Target, a YcgL domain-containing protein from Arenimonas (possibly a single domain of it): MDMKRAPAAMPGADEVVLEIRSHYRLKDKPVRMLEVLRVFLPREAQATYEALRRGEVVPVRRGPRAPLEQLASSMEAQGFEVAVRPAGAR

Starting binder, a 71-residue minibinder: SEAEKIRAEARLFNMFFKVFRYVEEQKKKGKPVSPEKKQRFKDLIAKTAEAIKAGDAEEFARGMRQLEAMI

Folding the sequences together gives this model.
């Protein structure tokens, strides 16, 4: 049950969410995928990997657009399929 | 600041893959990286990630330089 709704416009209303959608090596390099996920998501790495393997999209960071677009670009350069989306708050 | 932390994460993310490629290339050349050096990579990456969380720009920069020097 998810009762969450995008909050009304407040400080951070222009925040974005960085989502991981996949990696082209997700199936054949599980150890590498888990190792990188453990560095950046130390408590969520296994669950994130399993969700990605199920084809789920996993939100992993929330914050200002410009630096998150930079992080997304770095992830794309390393083979991740990611997206940056508005947080939906106004 | 949160923006600075995210930018540091992007740099460490790129460095992680540089280290991984270095290890794989050394193996392909018949010069596999020793288990001790692999552990040093892991320890430095973890320490550098902790520096990001702590907002410790000097320790982050030191970790990145040490990683670059090892590859």
């Amino acid at each position: 049950m998810d009762m969450k709704r995008a909050p009304a416009a407040m400080p951070g209303a222009d925040e974005v969410v960085l989502e991981i959608r996949s990696h082209y090596r997700l199936k054949d390099k599980p150890v590498r995928m888990l190792e990188v996920l453990r560095v950046f998501l130390p408590r969520e790495a296994q669950a994130t990997y399993e969700a990605l393997r199920r084809g789920e999209v996993v939100p992993v960071r929330r914050g200002p657009r410009a630096p998150l677009e930079q992080l997304a670009s770095s992830m794309e350069a390393q083979g991740f399929e990611v997206a940056v989306r508005p947080a939906g708050a106004r | 600041s949160e923006a600075e932390k995210i930018r540091a994460e992007a740099r460490l993310f790129n460095m992680f893959f540089k280290v991984f490629r270095y290890v794989e290339e050394q193996k392909k050349k018949g010069k596999p990286v020793s288990p001790e050096k692999k552990q040093r990579f892991k320890d430095l990456i973890a320490k550098t990630a902790e520096a990001i969380k702590a907002g410790d720009a000097e320790e982050f920069a030191r970790g990145m330089r040490q990683l670059e020097a090892m590859i």

The target site was largely helical. Its nonpolar residues included Val36, Val39, Phe40, Pro67, Leu71, Met75 and Phe80, and its polar ones Arg32, Arg61, Gln70, Ser74 and Gln78. The binder lay across it mainly through helix 1, with Ile45 of helix 2 against the target's Val39. All structures and binding outcomes here were predicted by a model, not measured. Each trial changed the running best, initially the starting binder.

## Trial 1

With p.Arg21Phe, the modelled interaction got weaker. Arg21, in helix 1, had hydrogen-bonded to the target's Gln78. Phenylalanine has no side-chain donor and only grazed that residue, so the lost bond probably mattered. The running best stood.

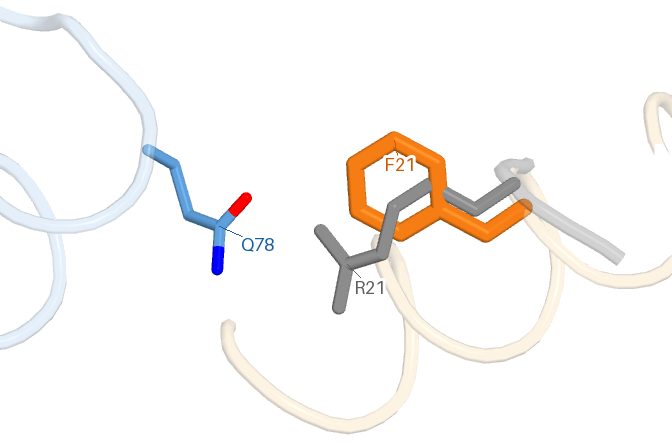
p.Arg21Phe beside target Gln78, with the old side chain gray, the new one orange and the target's residues blue. The close-ups each come from a single predicted structure, whose polar contacts are dashed; the description keeps to bonds found in a majority of the models.

## Trial 2

The predicted effect of p.Asn14Ile was strongly negative, and it was dropped. Asn14, midway along helix 1, had hydrogen-bonded to the target's Ser74. Isoleucine merely rested against the serine, presumably covering its hydroxyl without offering a partner.

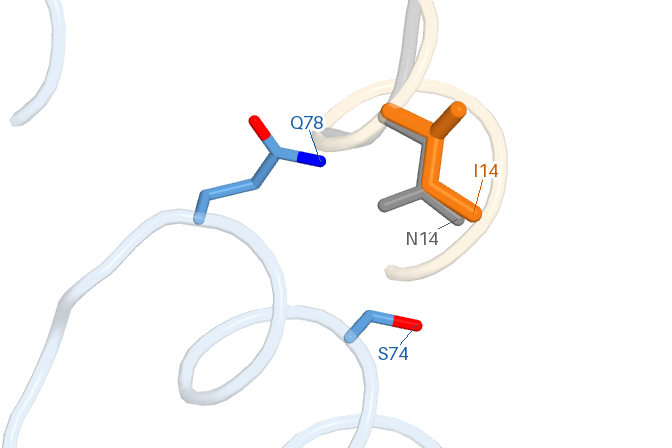
p.Asn14Ile with target Ser74 and Gln78.

## Trial 3

By the model, p.Phe17Leu made the binder far less likely to bind. The Phe17 ring had spanned the target's Val36, Gln78 and Phe80, whereas leucine reached only Gln78. Binder residues 3, 6 and 12 also lost contacts. The large ring seemed necessary to fill this patch, and it stayed.

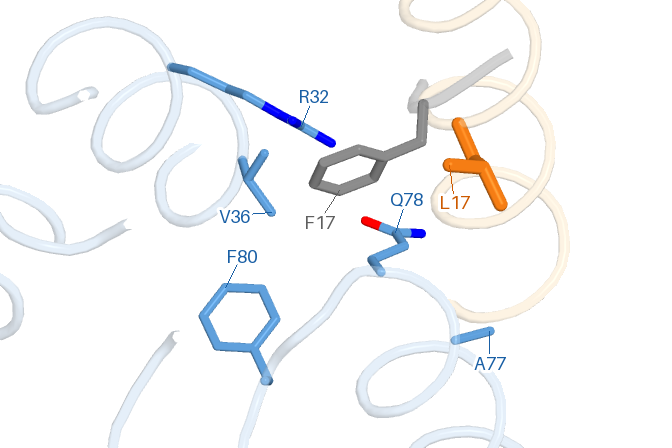
p.Phe17Leu among target Arg32, Val36, Ala77, Gln78 and Phe80.

## Trial 4

The pair p.Asn14Ser/p.Lys53Met was inferior by the score and was discarded. Serine, though polar, was apparently too short to keep the hydrogen bond to target Ser74. In helix 2, methionine lost lysine's glancing contact with target Pro42. Trial 2 made position 14 the likelier cause, but the two were not separated.

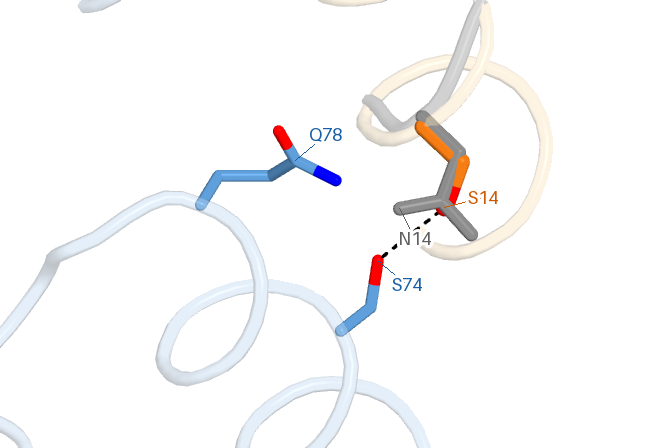
p.Asn14Ser with target Ser74 and Gln78.

## Trial 5

With p.Arg7Tyr, the modelled interaction got stronger, and this design became the running best. Arg7, early in helix 1, had lain against the target's Gln70. Tyrosine kept that contact and added target Pro67, whose nonpolar ring plausibly suited a less polar neighbour.

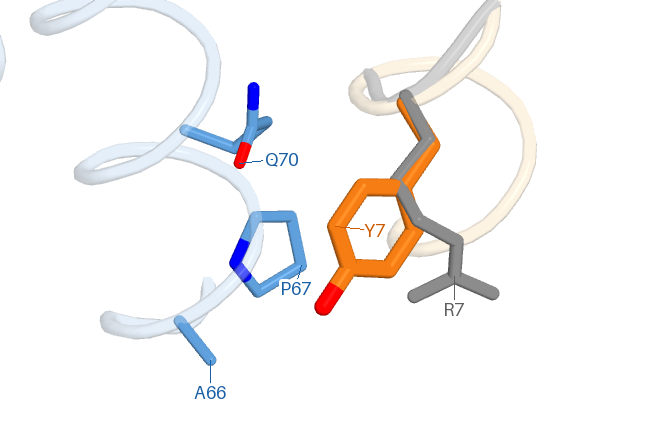
p.Arg7Tyr beside target Ala66, Pro67 and Gln70.

## Trial 6

The score was essentially unchanged by p.Leu12Phe, so leucine stayed. Leu12 had touched the target's Phe40, and the larger ring reached Val39 as well. Elsewhere, binder Glu2 and Ile6 gained target Arg61, while Ile6 left Pro64. The added contacts brought no net predicted benefit.

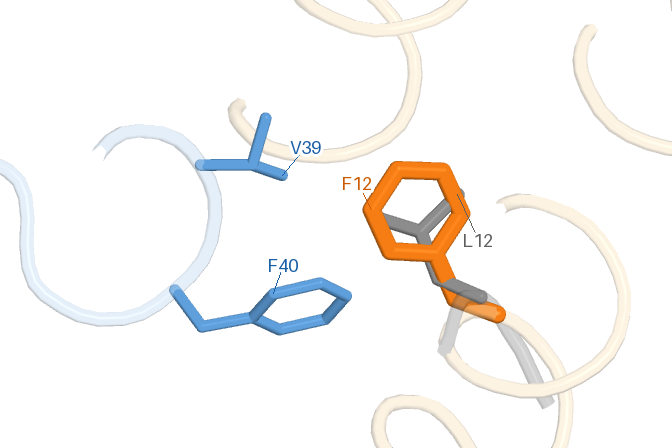
p.Leu12Phe against target Val39 and Phe40.

## Trial 7

The design carrying p.Phe13Leu was superior by the score and became the running best. Phe13, at the centre of the interface, had touched the target's Val36, Phe40, Ser74, Met75, Gln78 and Phe80. Leucine kept only Phe40, Ser74 and Met75, but binder Asn14 gained a hydrogen bond to target Gln78. A smaller side chain may have let the helix seat more comfortably.

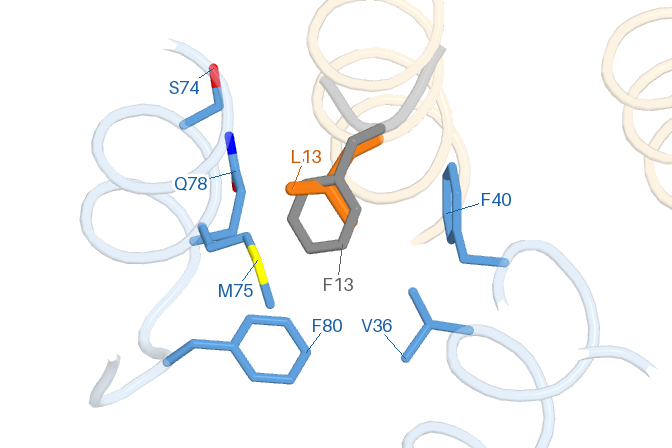
p.Phe13Leu among target Val36, Phe40, Ser74, Met75, Gln78 and Phe80.

## Trial 8

The predicted effect of p.Phe20Gln was neutral, and it was not kept. Phe20, late in helix 1, had leaned on the target's Arg32, which glutamine scarcely reached. Binder Leu13 meanwhile picked up target Gln78. The ring's contact with the arginine seemed dispensable in this design.

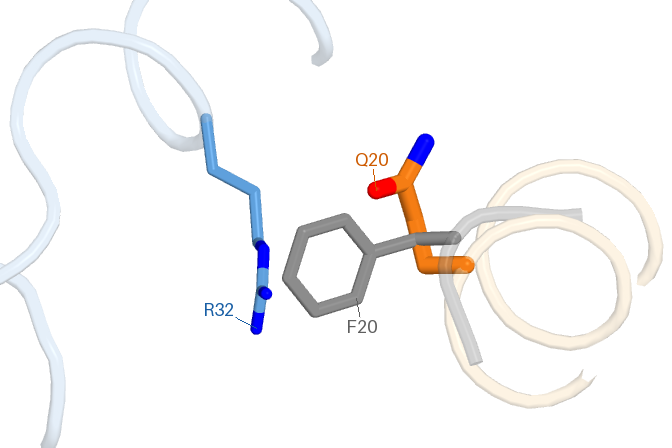
p.Phe20Gln beside target Arg32.

## Trial 9

Under p.Leu13Tyr/p.Phe20Leu, the modelled interaction got much weaker, and the running best stood. Tyrosine kept the target's Phe40 but exchanged Ser74 and Met75 for Leu71, while Leu20 still met target Arg32. The binder shifted, losing contacts at its residues 3, 6 and 9 and gaining a salt bridge from Glu24 to target Arg32. Crowding at position 13 was a possible cause, though not isolated here.

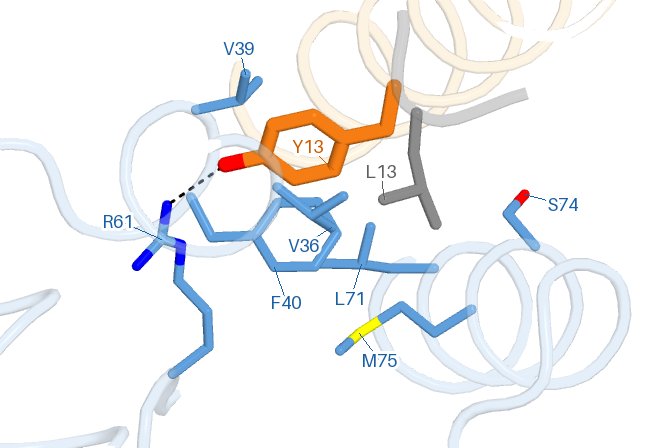
p.Leu13Tyr with nearby target residues, including Phe40, Leu71, Ser74 and Met75.

## Trial 10

By the model, p.Glu9Asp/p.Leu13Val left the binder about as likely to bind, and neither was adopted. The shorter acid at position 9 kept the salt bridge to target Arg61 and the contact with Phe40, and added Leu71. Valine retained target Phe40 and Met75 and touched Gln78 instead of Ser74. Preserving the charge and the aliphatic character apparently sufficed.

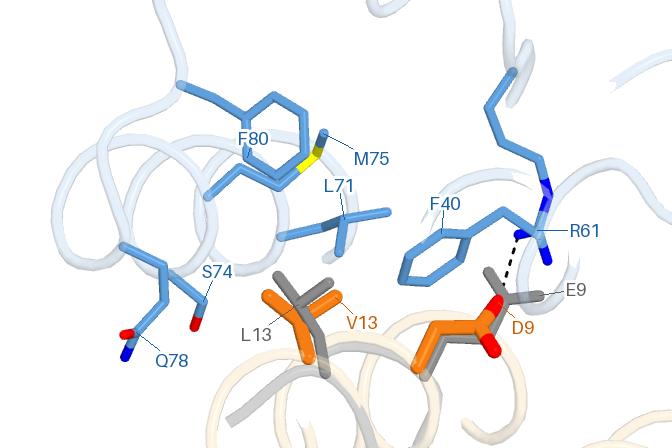
p.Glu9Asp/p.Leu13Val with nearby target residues, including Phe40, Arg61, Leu71, Met75 and Gln78.

## Trial 11

The predicted effect of p.Glu24Asp/p.Lys53Arg was positive, and both entered the running best. Glu24 had only brushed the target's Lys29, whereas aspartate formed a salt bridge with its Arg32. Lys53 had lacked a stable contact, but arginine hydrogen-bonded to the backbone of target Val39. Binder Phe20 also gained target Val36. Either new polar link could have contributed.

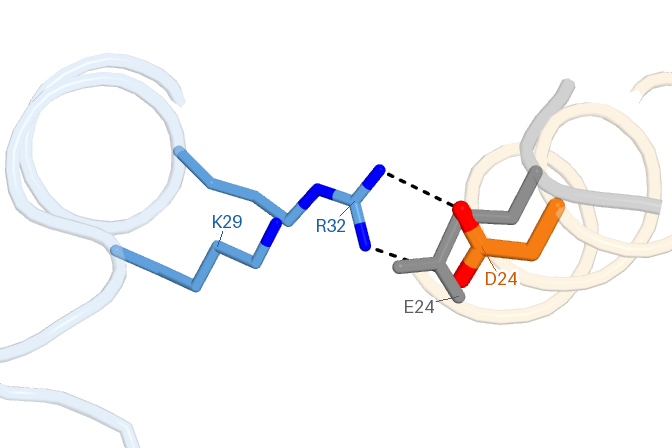
p.Glu24Asp with target Lys29 and Arg32.

## Trial 12

With p.Leu13Ile, the modelled interaction held steady, and leucine remained. Isoleucine kept the target's Phe40 and traded Ser74, Met75 and Gln78 for Phe80. A compact aliphatic side chain seemed to matter more than its exact neighbours.

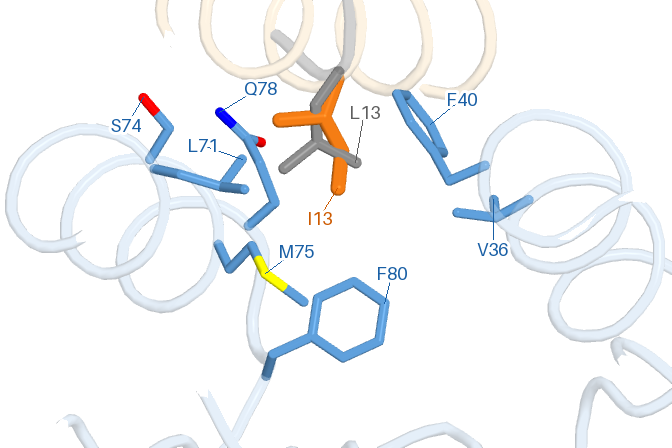
p.Leu13Ile with nearby target residues, including Phe40, Ser74, Met75, Gln78 and Phe80.

## Trial 13

The pair p.Ala10Gln/p.Leu13Tyr was far inferior by the score and was set aside. Gln10 kept alanine's contact with target Leu71 and added hydrogen bonds to Ser74 and the Gln70 backbone. Tyrosine touched the same target residues as leucine had. However, binder residues 3, 6 and 9 lost contacts, as in trial 9, suggesting that added bulk disturbed the start of the helix.

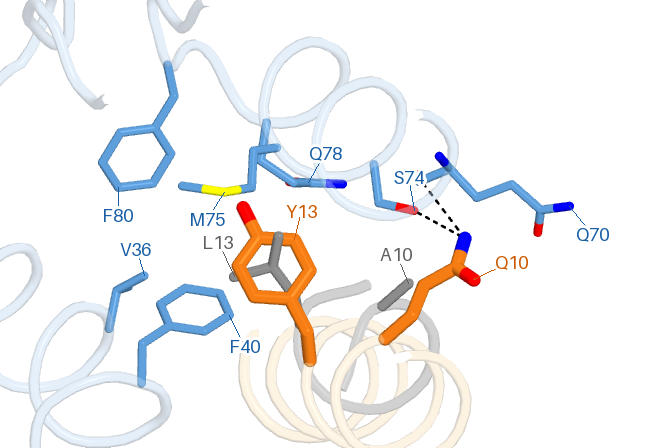
p.Ala10Gln/p.Leu13Tyr with nearby target residues, including Phe40, Gln70, Ser74, Met75 and Gln78.

## Trial 14

No clear predicted effect followed from p.Tyr7Leu, so tyrosine stayed. Leucine covered the same target residues, Pro67 and Gln70. The gain in trial 5 therefore probably came from nonpolar packing and did not require an aromatic ring.

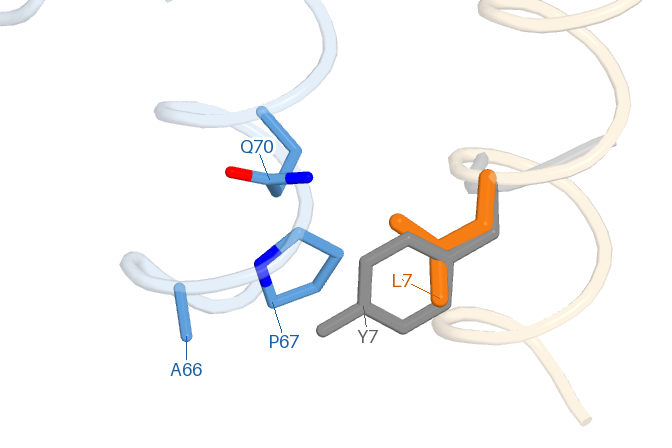
p.Tyr7Leu beside target Ala66, Pro67 and Gln70.

## Trial 15

The score stayed level with p.Ala3Phe, which was not carried forward. Ala3, near the binder's N terminus, had touched the target's Pro67, and phenylalanine added Pro64. This edge of the site appeared to accept bulk without rewarding it.

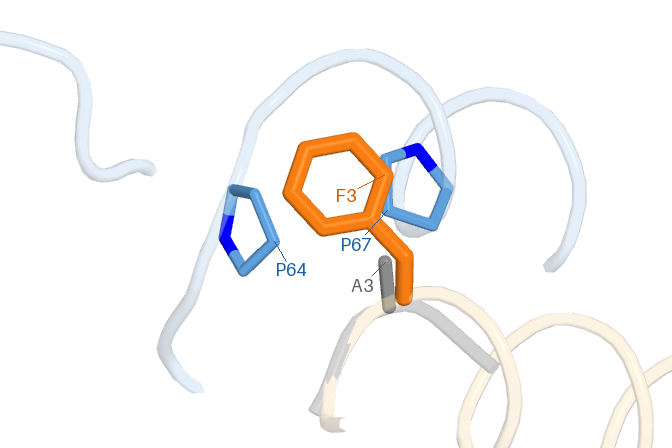
p.Ala3Phe against target Pro64 and Pro67.

## Trial 16

By the model, p.Leu12Asn/p.Phe20Tyr made binding less likely, and the running best stood. Polar Asn12 gave up leucine's contact with target Phe40 and only skimmed Val39. Tyr20 added a hydrogen bond to target Arg32 but lost Val36, and binder Asn14 lost its bond to target Ser74. Poorer nonpolar packing may have contributed at either position.

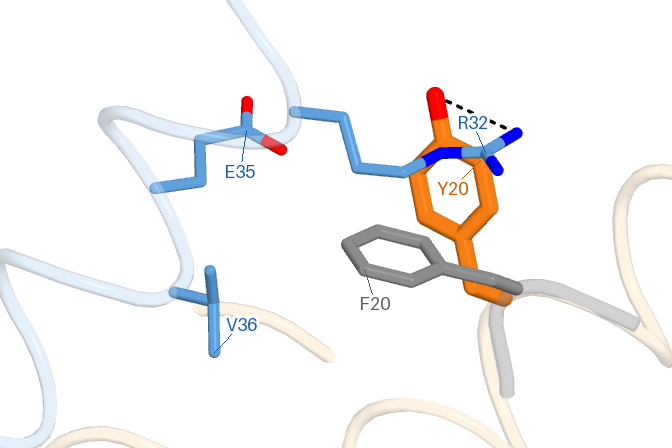
p.Phe20Tyr with target Arg32, Glu35 and Val36.

## Trial 17

On its own, p.Leu13Tyr had a strongly negative predicted effect and was rejected. Tyrosine kept leucine's contacts and added target Leu71 and a backbone hydrogen bond with Gln78. Yet binder Ala3, Asn14 and Phe17 lost their links to target Pro67, Gln78 and Val36, respectively. The bulky, hydroxyl-bearing ring probably displaced useful neighbours, which could also account for trials 9 and 13.

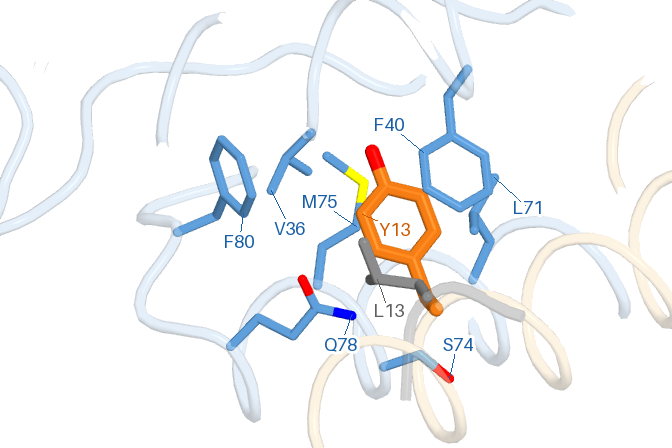
p.Leu13Tyr with nearby target residues, including Val36, Phe40, Leu71, Met75 and Gln78.

## Trial 18

The modelled interaction got far weaker with p.Leu13Pro/p.Phe20Lys, and neither was kept. Pro13 touched only the target's Val39 and Phe40, Lys20 lost target Arg32 and Val36, and the binder moved on the site. Proline tends to disrupt helices, and lysine would put a positive charge near that arginine, so either could have been responsible.

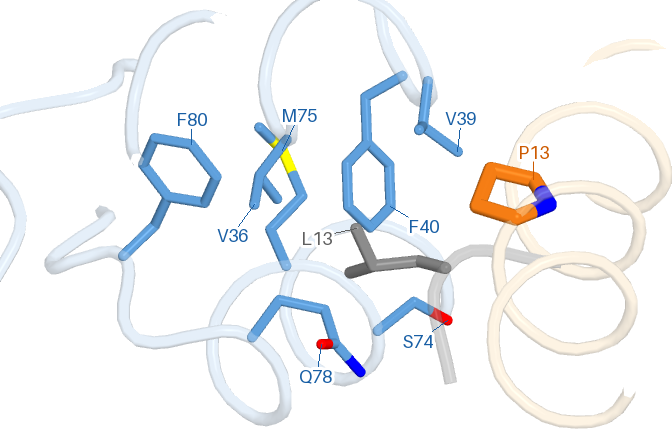
p.Leu13Pro with nearby target residues, including Val39, Phe40, Ser74, Met75 and Gln78.

## Trial 19

The design with p.Arg53Phe was comparable by the score, so arginine remained. Phenylalanine lost the hydrogen bond to the target's Val39 backbone and made only faint contact there. That bond thus seemed dispensable, hinting that Asp24 supplied more of the gain in trial 11.

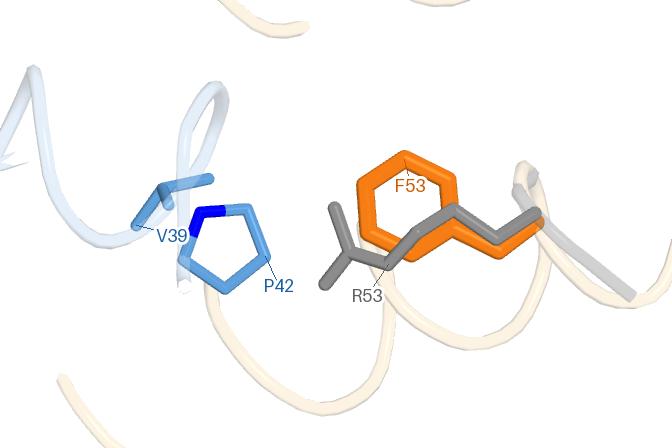
p.Arg53Phe beside target Val39 and Pro42.

## The final design

The best design overall came from trial 11 and carried p.Arg7Tyr/p.Phe13Leu/p.Glu24Asp/p.Lys53Arg. It was far superior to the starting binder by the score, and its interface was predicted with confidence.

Final sequence: SEAEKIYAEARLLNMFFKVFRYVDEQKKKGKPVSPEKKQRFKDLIAKTAEAIRAGDAEEFARGMRQLEAMI

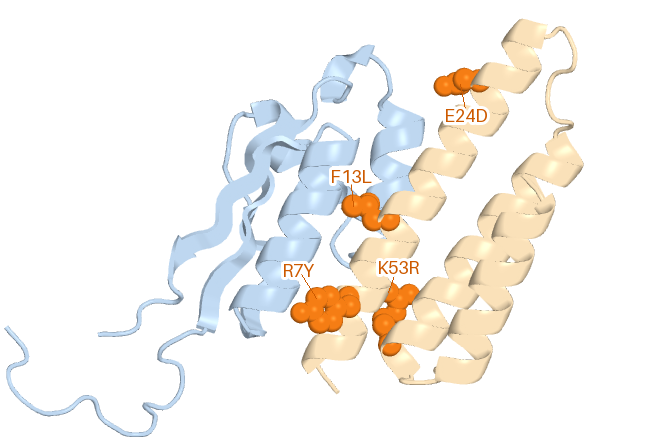
The final complex, with the target pale blue, the binder pale orange and the side chains that differ from the start as orange spheres.

## What the target wanted

The predictions favored a helix with a carefully sized nonpolar face. Binder position 13 did best with a compact aliphatic residue, leucine or isoleucine, against target Phe40, while position 17 preferred phenylalanine to leucine across target Val36 and Phe80. Tyrosine or leucine suited position 7 over target Pro67, and leucine or phenylalanine suited position 12. Binder Ile6, Phe16 and Ile45 also packed against the target but were never varied.

Around that face, the model favored Asn14 and Arg21 as hydrogen-bond partners for the target's Ser74 and Gln78. The best design also had acids at positions 9 and 24, facing target Arg61 and Arg32. Positions 3 and 53 tolerated change, as did 20 with glutamine.

The predictions argued against tyrosine and probably proline at 13, leucine at 17, and nonpolar replacements at 14 or 21. Extra contacts alone were a poor guide, especially when they came at the expense of those already made along the helix.